Client: What is the target, and where does the binder sit?

Consultant: It is a bacterial protein with a PfkB carbohydrate kinase domain. A 76-residue minibinder lies against one of its loops and the adjoining helix. All structures and outcomes here are predicted, without experimental confirmation.

Client: The target sequence is: MKILVFTEGTILIDGAWAGLPREEMIRRSRLGQGLGNFGSSVPAGQAAAKLQGWLRQGAEIHYLTSRTKPDEVEAIRQVLRRHTFPEGRIWYRLAGERYADVAACVTPDVLIEDDCESIGGEAEMTYPHLRADLKARIVSIVVTEFGGIDHLPDDVQSLVSSG

The starting binder is: PPPPPPTEEEREAAAEELVRLLREFPATLSKLPPEQREAYVEAIAATLEALARIAGVDEFAVRERLRDLEEMERQQ

The two are predicted to dock like this:
């Protein structure tokens, strides 16, 4: 099972916002606040343990980042390693691409992303912009921005059976 | 003398064309007879490199994306 999971806002939050209520993170994000240093990001909840559990069940873990610059992508890689996220390829957009273009290249079985509440919602998401044949094949799981993934099933097969 | 740098309009047009070619590449490749695919990939790679230079996009990242798309299509 190939899982593509978005990083910023889904499994990573600004390290300076650790412990803040989700609504406060939304408020700050709407004001354009946040660290410019992506290397200071921290996990949302127990996201690393969740993904490690899916990996142990045979999942292939892939990451999708909002970053487009190589040094920022590398900072995300170091954060994932530091916080014991499973090893996986980090995908990012080229200039002019949309997230849906990247997802079409990955062709995951499951796409996990947040609802992008603070930054434009559906317009900034991946799944709504996939071509119809991919939408039919890919299971979409949407979590609240900054809400993490702890509530998702521990059993990896339940991701595709629960929708 | 070296050519003048591209204008913002030229960079944007090159980036749009680069993305269009990447989006079309898998479908075009799959329709070609197997013996024509390598030549097509070489031609597209050269075109994408030229567009990347104009757009200011990292040529290595473009080649990596083309390789990913080729691999994805080969697995189908």
């Amino acid at each position: 099972m190939k899982i593509l999971v978005f990083t910023e806002g889904t499994i990573l939050i600004d390290g300076a916002w650790a412990g803040l209520p989700r609504e406060e993170m939304i408020r700050r994000s709407r004001l354009g606040q946040g660290l410019g240093n992506f290397g200071s990001s921290v996990p949302a909840g127990q996201a690393a343990a969740k993904l490690q559990g899916w990996l142990r069940q045979g999942a292939e873990i892939h990451y999708l980042t909002s970053r487009t610059k190589p040094d920022e992508v590398e900072a995300i890689r170091q954060v994932l390693r530091r916080h014991t996220f499973p090893e996986g390829r980090i995908w990012y957009r080229l200039a002019g691409e949309r997230y849906a273009d990247v997802a079409a290249c990955v062709t995951p079985d499951v796409l996990i992303e947040d609802d992008c509440e603070s930054i434009g919602g559906e317009a900034e998401m991946t799944y709504p912009h996939l071509r119809a044949d991919l939408k039919a094949r890919i299971v979409s799981i949407v979590v609240t921005e900054f809400g993490g993934i702890d509530h998702l099933p521990d059993d990896v097969q339940s991701l595709v059976s629960s929708g | 003398p070296p050519p003048p740098p591209p204008t913002e309009e030229e960079r944007e047009a090159a980036a749009e064309e680069l993305v269009r070619l990447l989006r079309e590449f898998p479908a075009t490749l799959s329709k070609l007879p197997p013996e024509q695919r390598e030549a097509y990939v070489e031609a597209i790679a050269a075109t994408l490199e030229a567009l990347a230079r104009i757009a200011g996009v990292d040529e290595f990242a473009v080649r990596e994306r083309l390789r990913d798309l080729e691999e994805m299509e080969r697995q189908q």

What holds them together?

Consultant: In the binder's third helix, Arg65 forms a salt bridge with target Glu97, hydrogen-bonds to the Tyr92 backbone and rests on Leu94 and Cys105. Binder Asp68 pairs with target Arg89. From the first helix, Arg23 pairs with target Asp101.

Client: Does V62W sacrifice binding strength?

Consultant: No, predicted strength improves, making this the running best. Like the valine, tryptophan only grazes target Leu94. The benefit may be indirect, as binder Ala15 and Ala61 now meet target Ala95 and Tyr92.

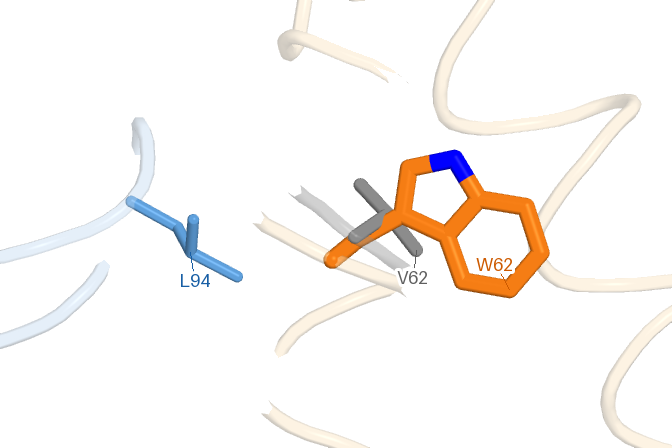
V62W beside target Leu94, with the old side chain gray, the new one orange and target residues blue. Here and below, any dashes link polar atoms that lie close in one sampled model; a bond that most other predictions lack is treated as absent in the text.

Client: I need to match the running best. Does V57A/M72R clear that bar?

Consultant: No, it is predicted to fall short. Shortening binder loop residue 57 loses target Leu94. Arg72 keeps target Thr107 and hydrogen-bonds to the Ala104 backbone, but brings positive charge near Arg131. Either replacement could be responsible.

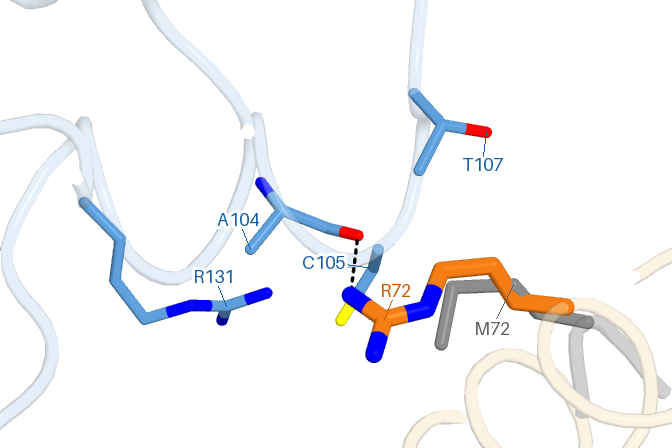
M72R with target Ala104, Thr107 and Arg131.

Client: Does the A15E/V19A candidate hold on as well as before?

Consultant: No, its modelled grip is weaker. Both first-helix positions keep their target partners, Ala95 for one and Gly96 and Glu97 for the other. Contacts rearrange along the binder's third helix, without revealing a clear cause.

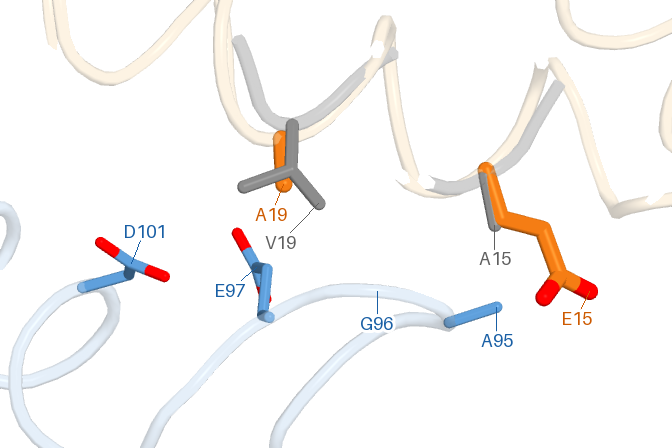
A15E/V19A near target Ala95, Gly96 and Glu97.

Client: Is binding better after R65Q, or not?

Consultant: Not. Predicted binding is far worse, with no reliable placement. Glutamine is shorter and neutral, so it cannot keep the salt bridge to target Glu97, probably a key anchor.

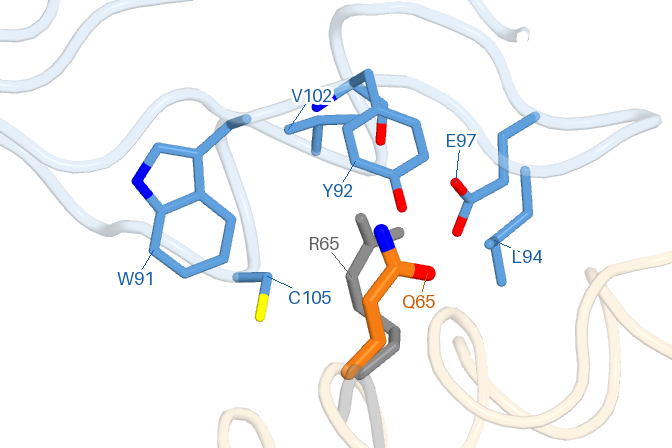
R65Q overlaid on the earlier pose, with target Tyr92, Leu94 and Glu97.

Client: Is binding impaired by V19L?

Consultant: Yes, severely in the prediction, which finds no convincing complex. Binder Val19 sits against target Gly96 and Glu97, where a longer side chain may not fit.

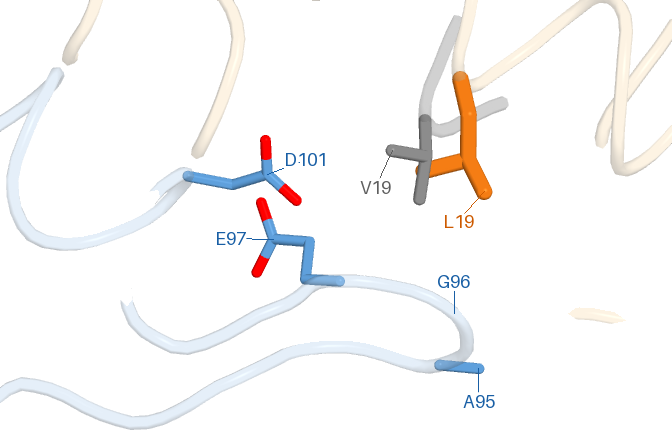
V19L near target Gly96 and Glu97.

Client: Hypothetically, would L22F/R65Q make the binder worse or better?

Consultant: Much worse, with no dependable predicted pose. Binder Leu22 only brushes target Leu94 and Glu97. Since R65Q does comparable damage alone, this says little about phenylalanine.

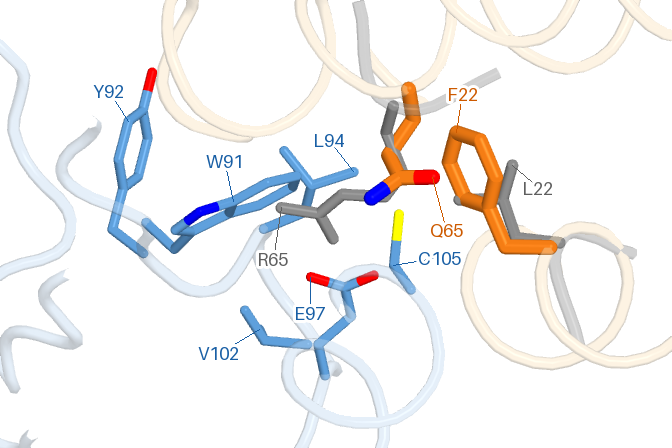
L22F/R65Q overlaid on the earlier pose, near target Leu94 and Glu97.

Client: Does L22Y/W62A sacrifice strength?

Consultant: Yes, a great deal of predicted strength, and the placement becomes uncertain. Both binder positions border target Leu94. Tyrosine may crowd that spot, or alanine may leave a gap.

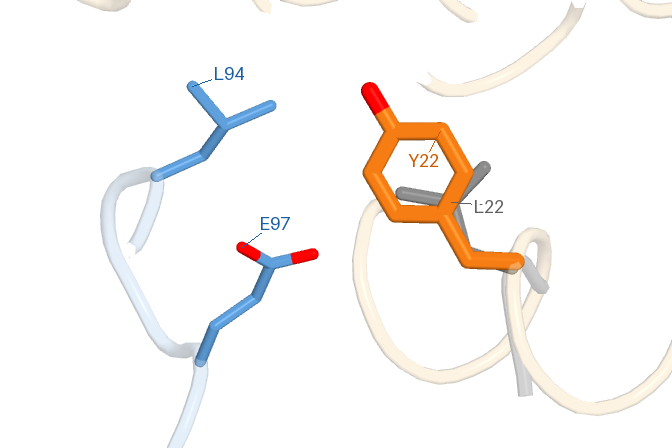
L22Y beside target Leu94 and Glu97.

Client: Does R23S at least match the running best?

Consultant: Yes, it is predicted to surpass it, and is carried forward. Serine gives up the salt bridge to target Asp101 and just reaches Cys105. The binder shifts: its Val19 meets target Asp101, and its Glu64 pairs with target Arg77. The long arginine may have prevented a better fit.

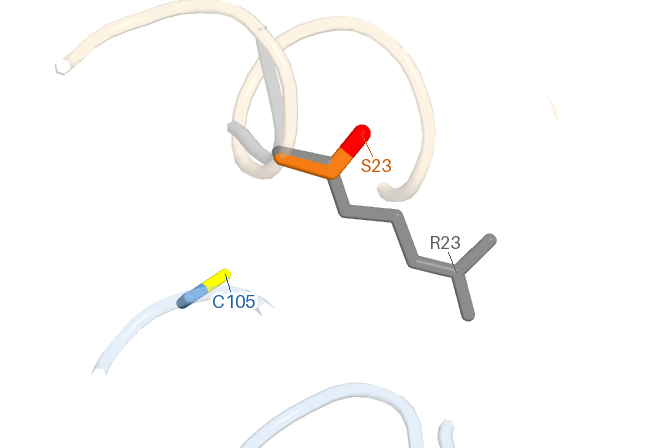
R23S near target Cys105, with the old binder overlaid on the new pose.

Client: Does V19I/M72A hold on as well?

Consultant: No, far less well in the prediction, with no trustworthy pose. Binder Met72 now lies among target Lys2, His62, Trp91 and Val106, a space alanine could hardly fill. Isoleucine may also crowd target Glu97 and Asp101.

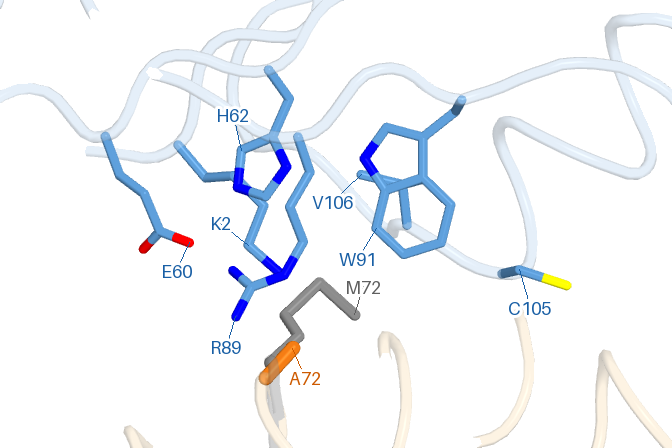
M72A overlaid on the earlier pose, among target Lys2, His62, Trp91 and Val106.

Client: Is binding better after L69T?

Consultant: No, it is predicted to be far worse, and the binder finds no reliable position. Its Leu69 covers target Trp91 and Cys105, and the smaller, polar threonine may cover them less well in this background.

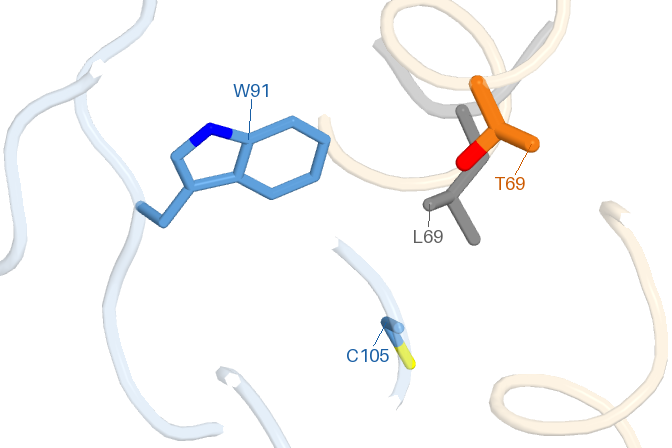
L69T overlaid on the earlier pose, by target Trp91 and Cys105.

Client: Is binding impaired by L69G?

Consultant: Yes, predicted binding drops sharply, again without a settled pose. Glycine offers target Trp91 and Cys105 no side chain, and tends to destabilize helices.

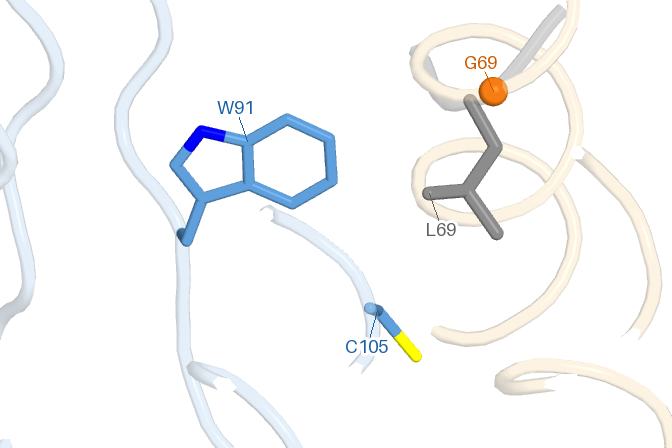
L69G overlaid on the earlier pose, by target Trp91 and Cys105.

Client: Would L69T/E73A be worse or better?

Consultant: Better, as predicted, so it becomes the running best. Thr69 keeps target Cys105 but loses Trp91. Binder Ser23 gains a backbone hydrogen bond to target Arg131, and binder Pro26 meets target Thr107. Given L69T's result alone, E73A makes the difference here. Neither residue at 73 steadily touches the target, so the contacts don't explain why.

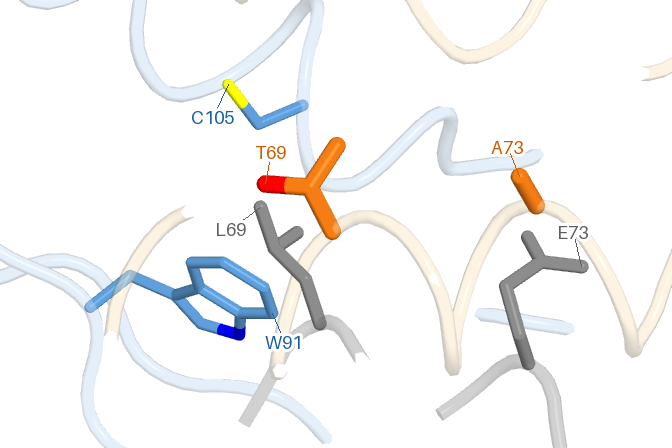
L69T/E73A with target Trp91 and Cys105.

Client: Does E24G/R65L sacrifice strength?

Consultant: Yes, predicted strength falls steeply, and no credible pose emerges. Leucine can make neither binder Arg65's salt bridge to target Glu97 nor its hydrogen bond to the Tyr92 backbone, the likely cause given R65Q. Binder Glu24 only grazes target Arg131, though glycine there could also loosen the first helix.

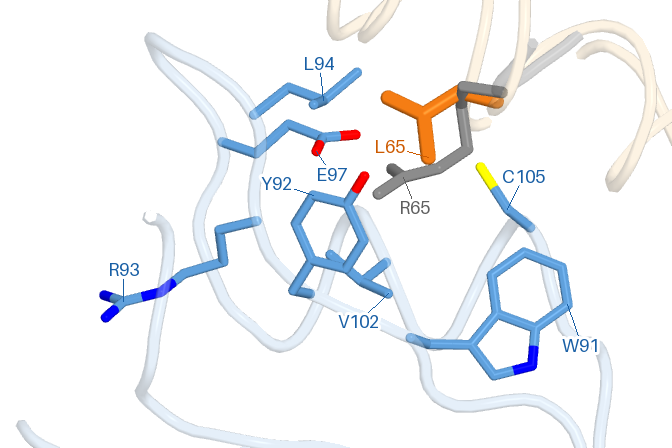
R65L overlaid on the earlier pose, with target Trp91, Tyr92, Leu94 and Glu97.

Client: Does A27V/W62V clear the bar set by the running best?

Consultant: Yes, its computed binding is stronger, and both replacements are kept. Binder Val27 lightly touches target Arg131 and Asp133, while restoring Val62 reduces contact with target Leu94 and Glu97. Binder Arg65 adds target Val102, and binder Gln75 hydrogen-bonds to target Glu60. Neither replacement can be credited separately.

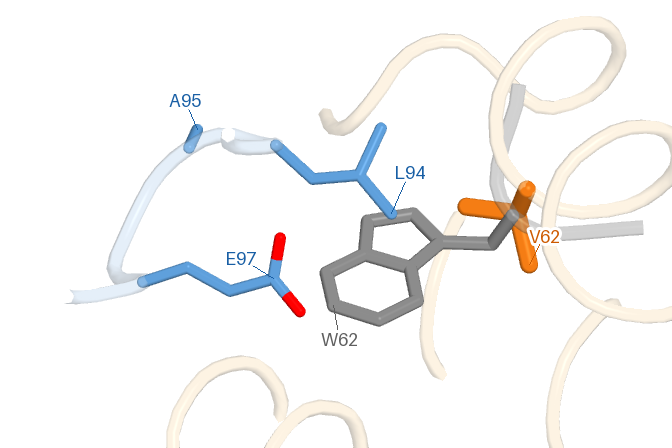
W62V near target Leu94, Ala95 and Glu97.

Client: Does T69I hold on as well as the running best?

Consultant: No, its predicted hold is weaker. Isoleucine regains target Trp91, but binder Arg65 loses target Val102, and binder Gln75 loses its hydrogen bonds to target Lys2 and Glu60. The extra bulk may unseat this helix.

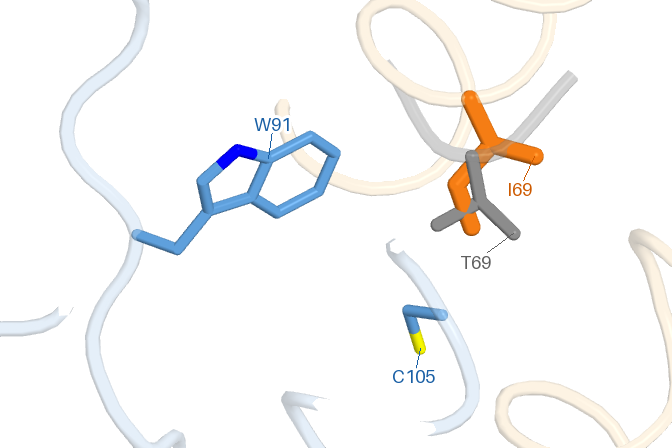
T69I against target Trp91 and Cys105.

Client: Is binding better after D68Q/T69I, or not?

Consultant: Not. It is predicted to be far worse. Beyond the losses seen with T69I, neutral Gln68 gives up the salt bridge to target Arg89, though it still touches Trp91. That probably explains the further drop, despite a new hydrogen bond from binder Gln75 to Arg89.

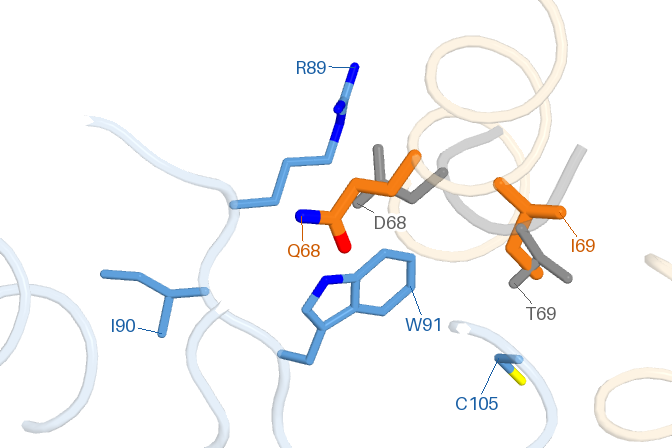
D68Q/T69I by target Arg89, Trp91 and Cys105.

Client: Is binding impaired by L22F/S23H?

Consultant: Yes, modelled binding is much worse. Phe22 rests on target Leu94, and His23 hydrogen-bonds to target Asp101, but the backbone bond to Arg131 goes, along with binder Pro26's contact with target Thr107. The larger side chains may displace the first helix.

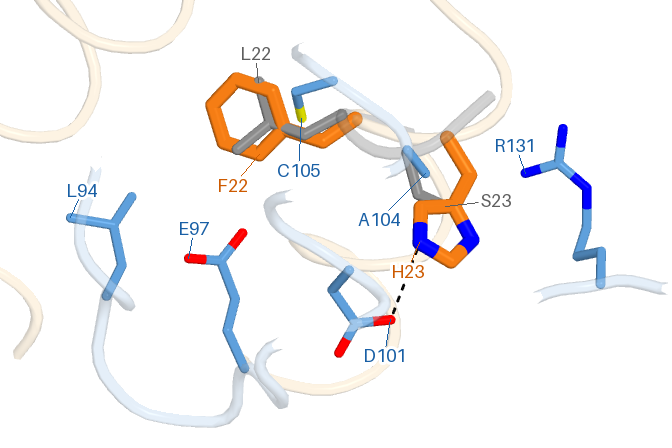
L22F/S23H near target Leu94, Asp101 and Arg131.

Client: Would V57I/Q76H make the binder worse or better?

Consultant: Neither. Predicted binding is about the same, so the running best stays. Binder Ile57 sits more firmly on target Ala95, while terminal His76 only skims target Thr107 and Arg137. Both seem peripheral.

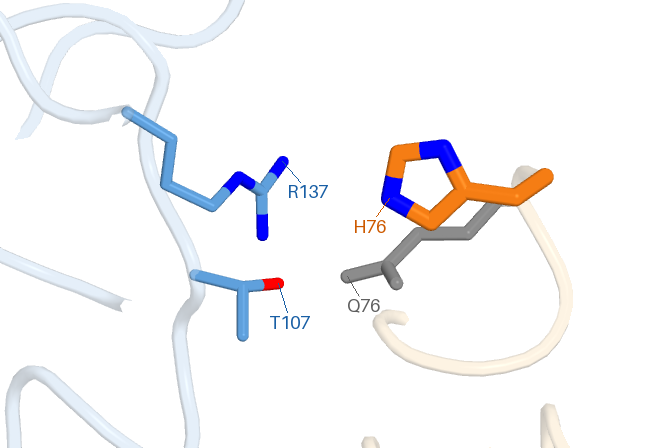
Q76H near target Thr107 and Arg137.

Client: Which design comes out best overall?

Consultant: The one carrying R23S/A27V/L69T/E73A, with Val62 restored. It is predicted to bind far better than the start, with a confidently modelled interface.

Its sequence is: PPPPPPTEEEREAAAEELVRLLSEFPVTLSKLPPEQREAYVEAIAATLEALARIAGVDEFAVRERLRDTEEMARQQ

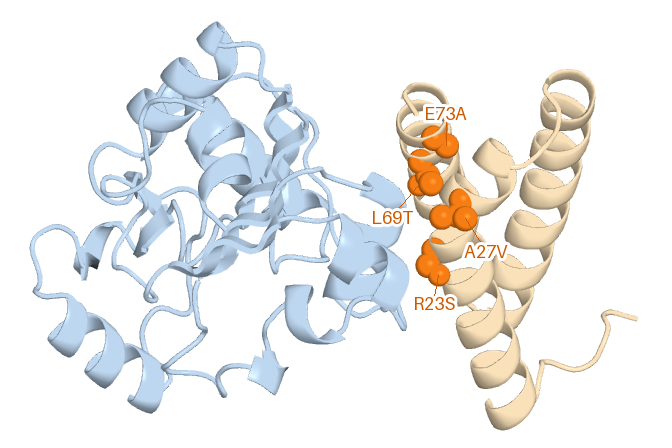
The final complex, target pale blue and binder pale orange, with side chains that differ from the start as orange spheres.

Client: What does this target want from a binder?

Consultant: The predictions favor two charged anchors: arginine at 65 for target Glu97 and the Tyr92 backbone, and aspartate at 68 for Arg89, joined there by binder Glu71. They favor methionine at 72 against target His62, Trp91 and Val106, and glutamine at 75 for hydrogen bonds to Lys2 and Glu60.

Elsewhere, compact binder residues do well: Val19 against target Glu97 and Asp101, Ser23 by Arg131, and Pro26 on Cys105 and Thr107. Threonine suits position 69, but only in designs that also carry Ala73. The predictions argue against neutralizing either anchor, enlarging Val19 or putting glycine at 69. Aromatic residues at 22 also look unpromising, though they appear only alongside other replacements.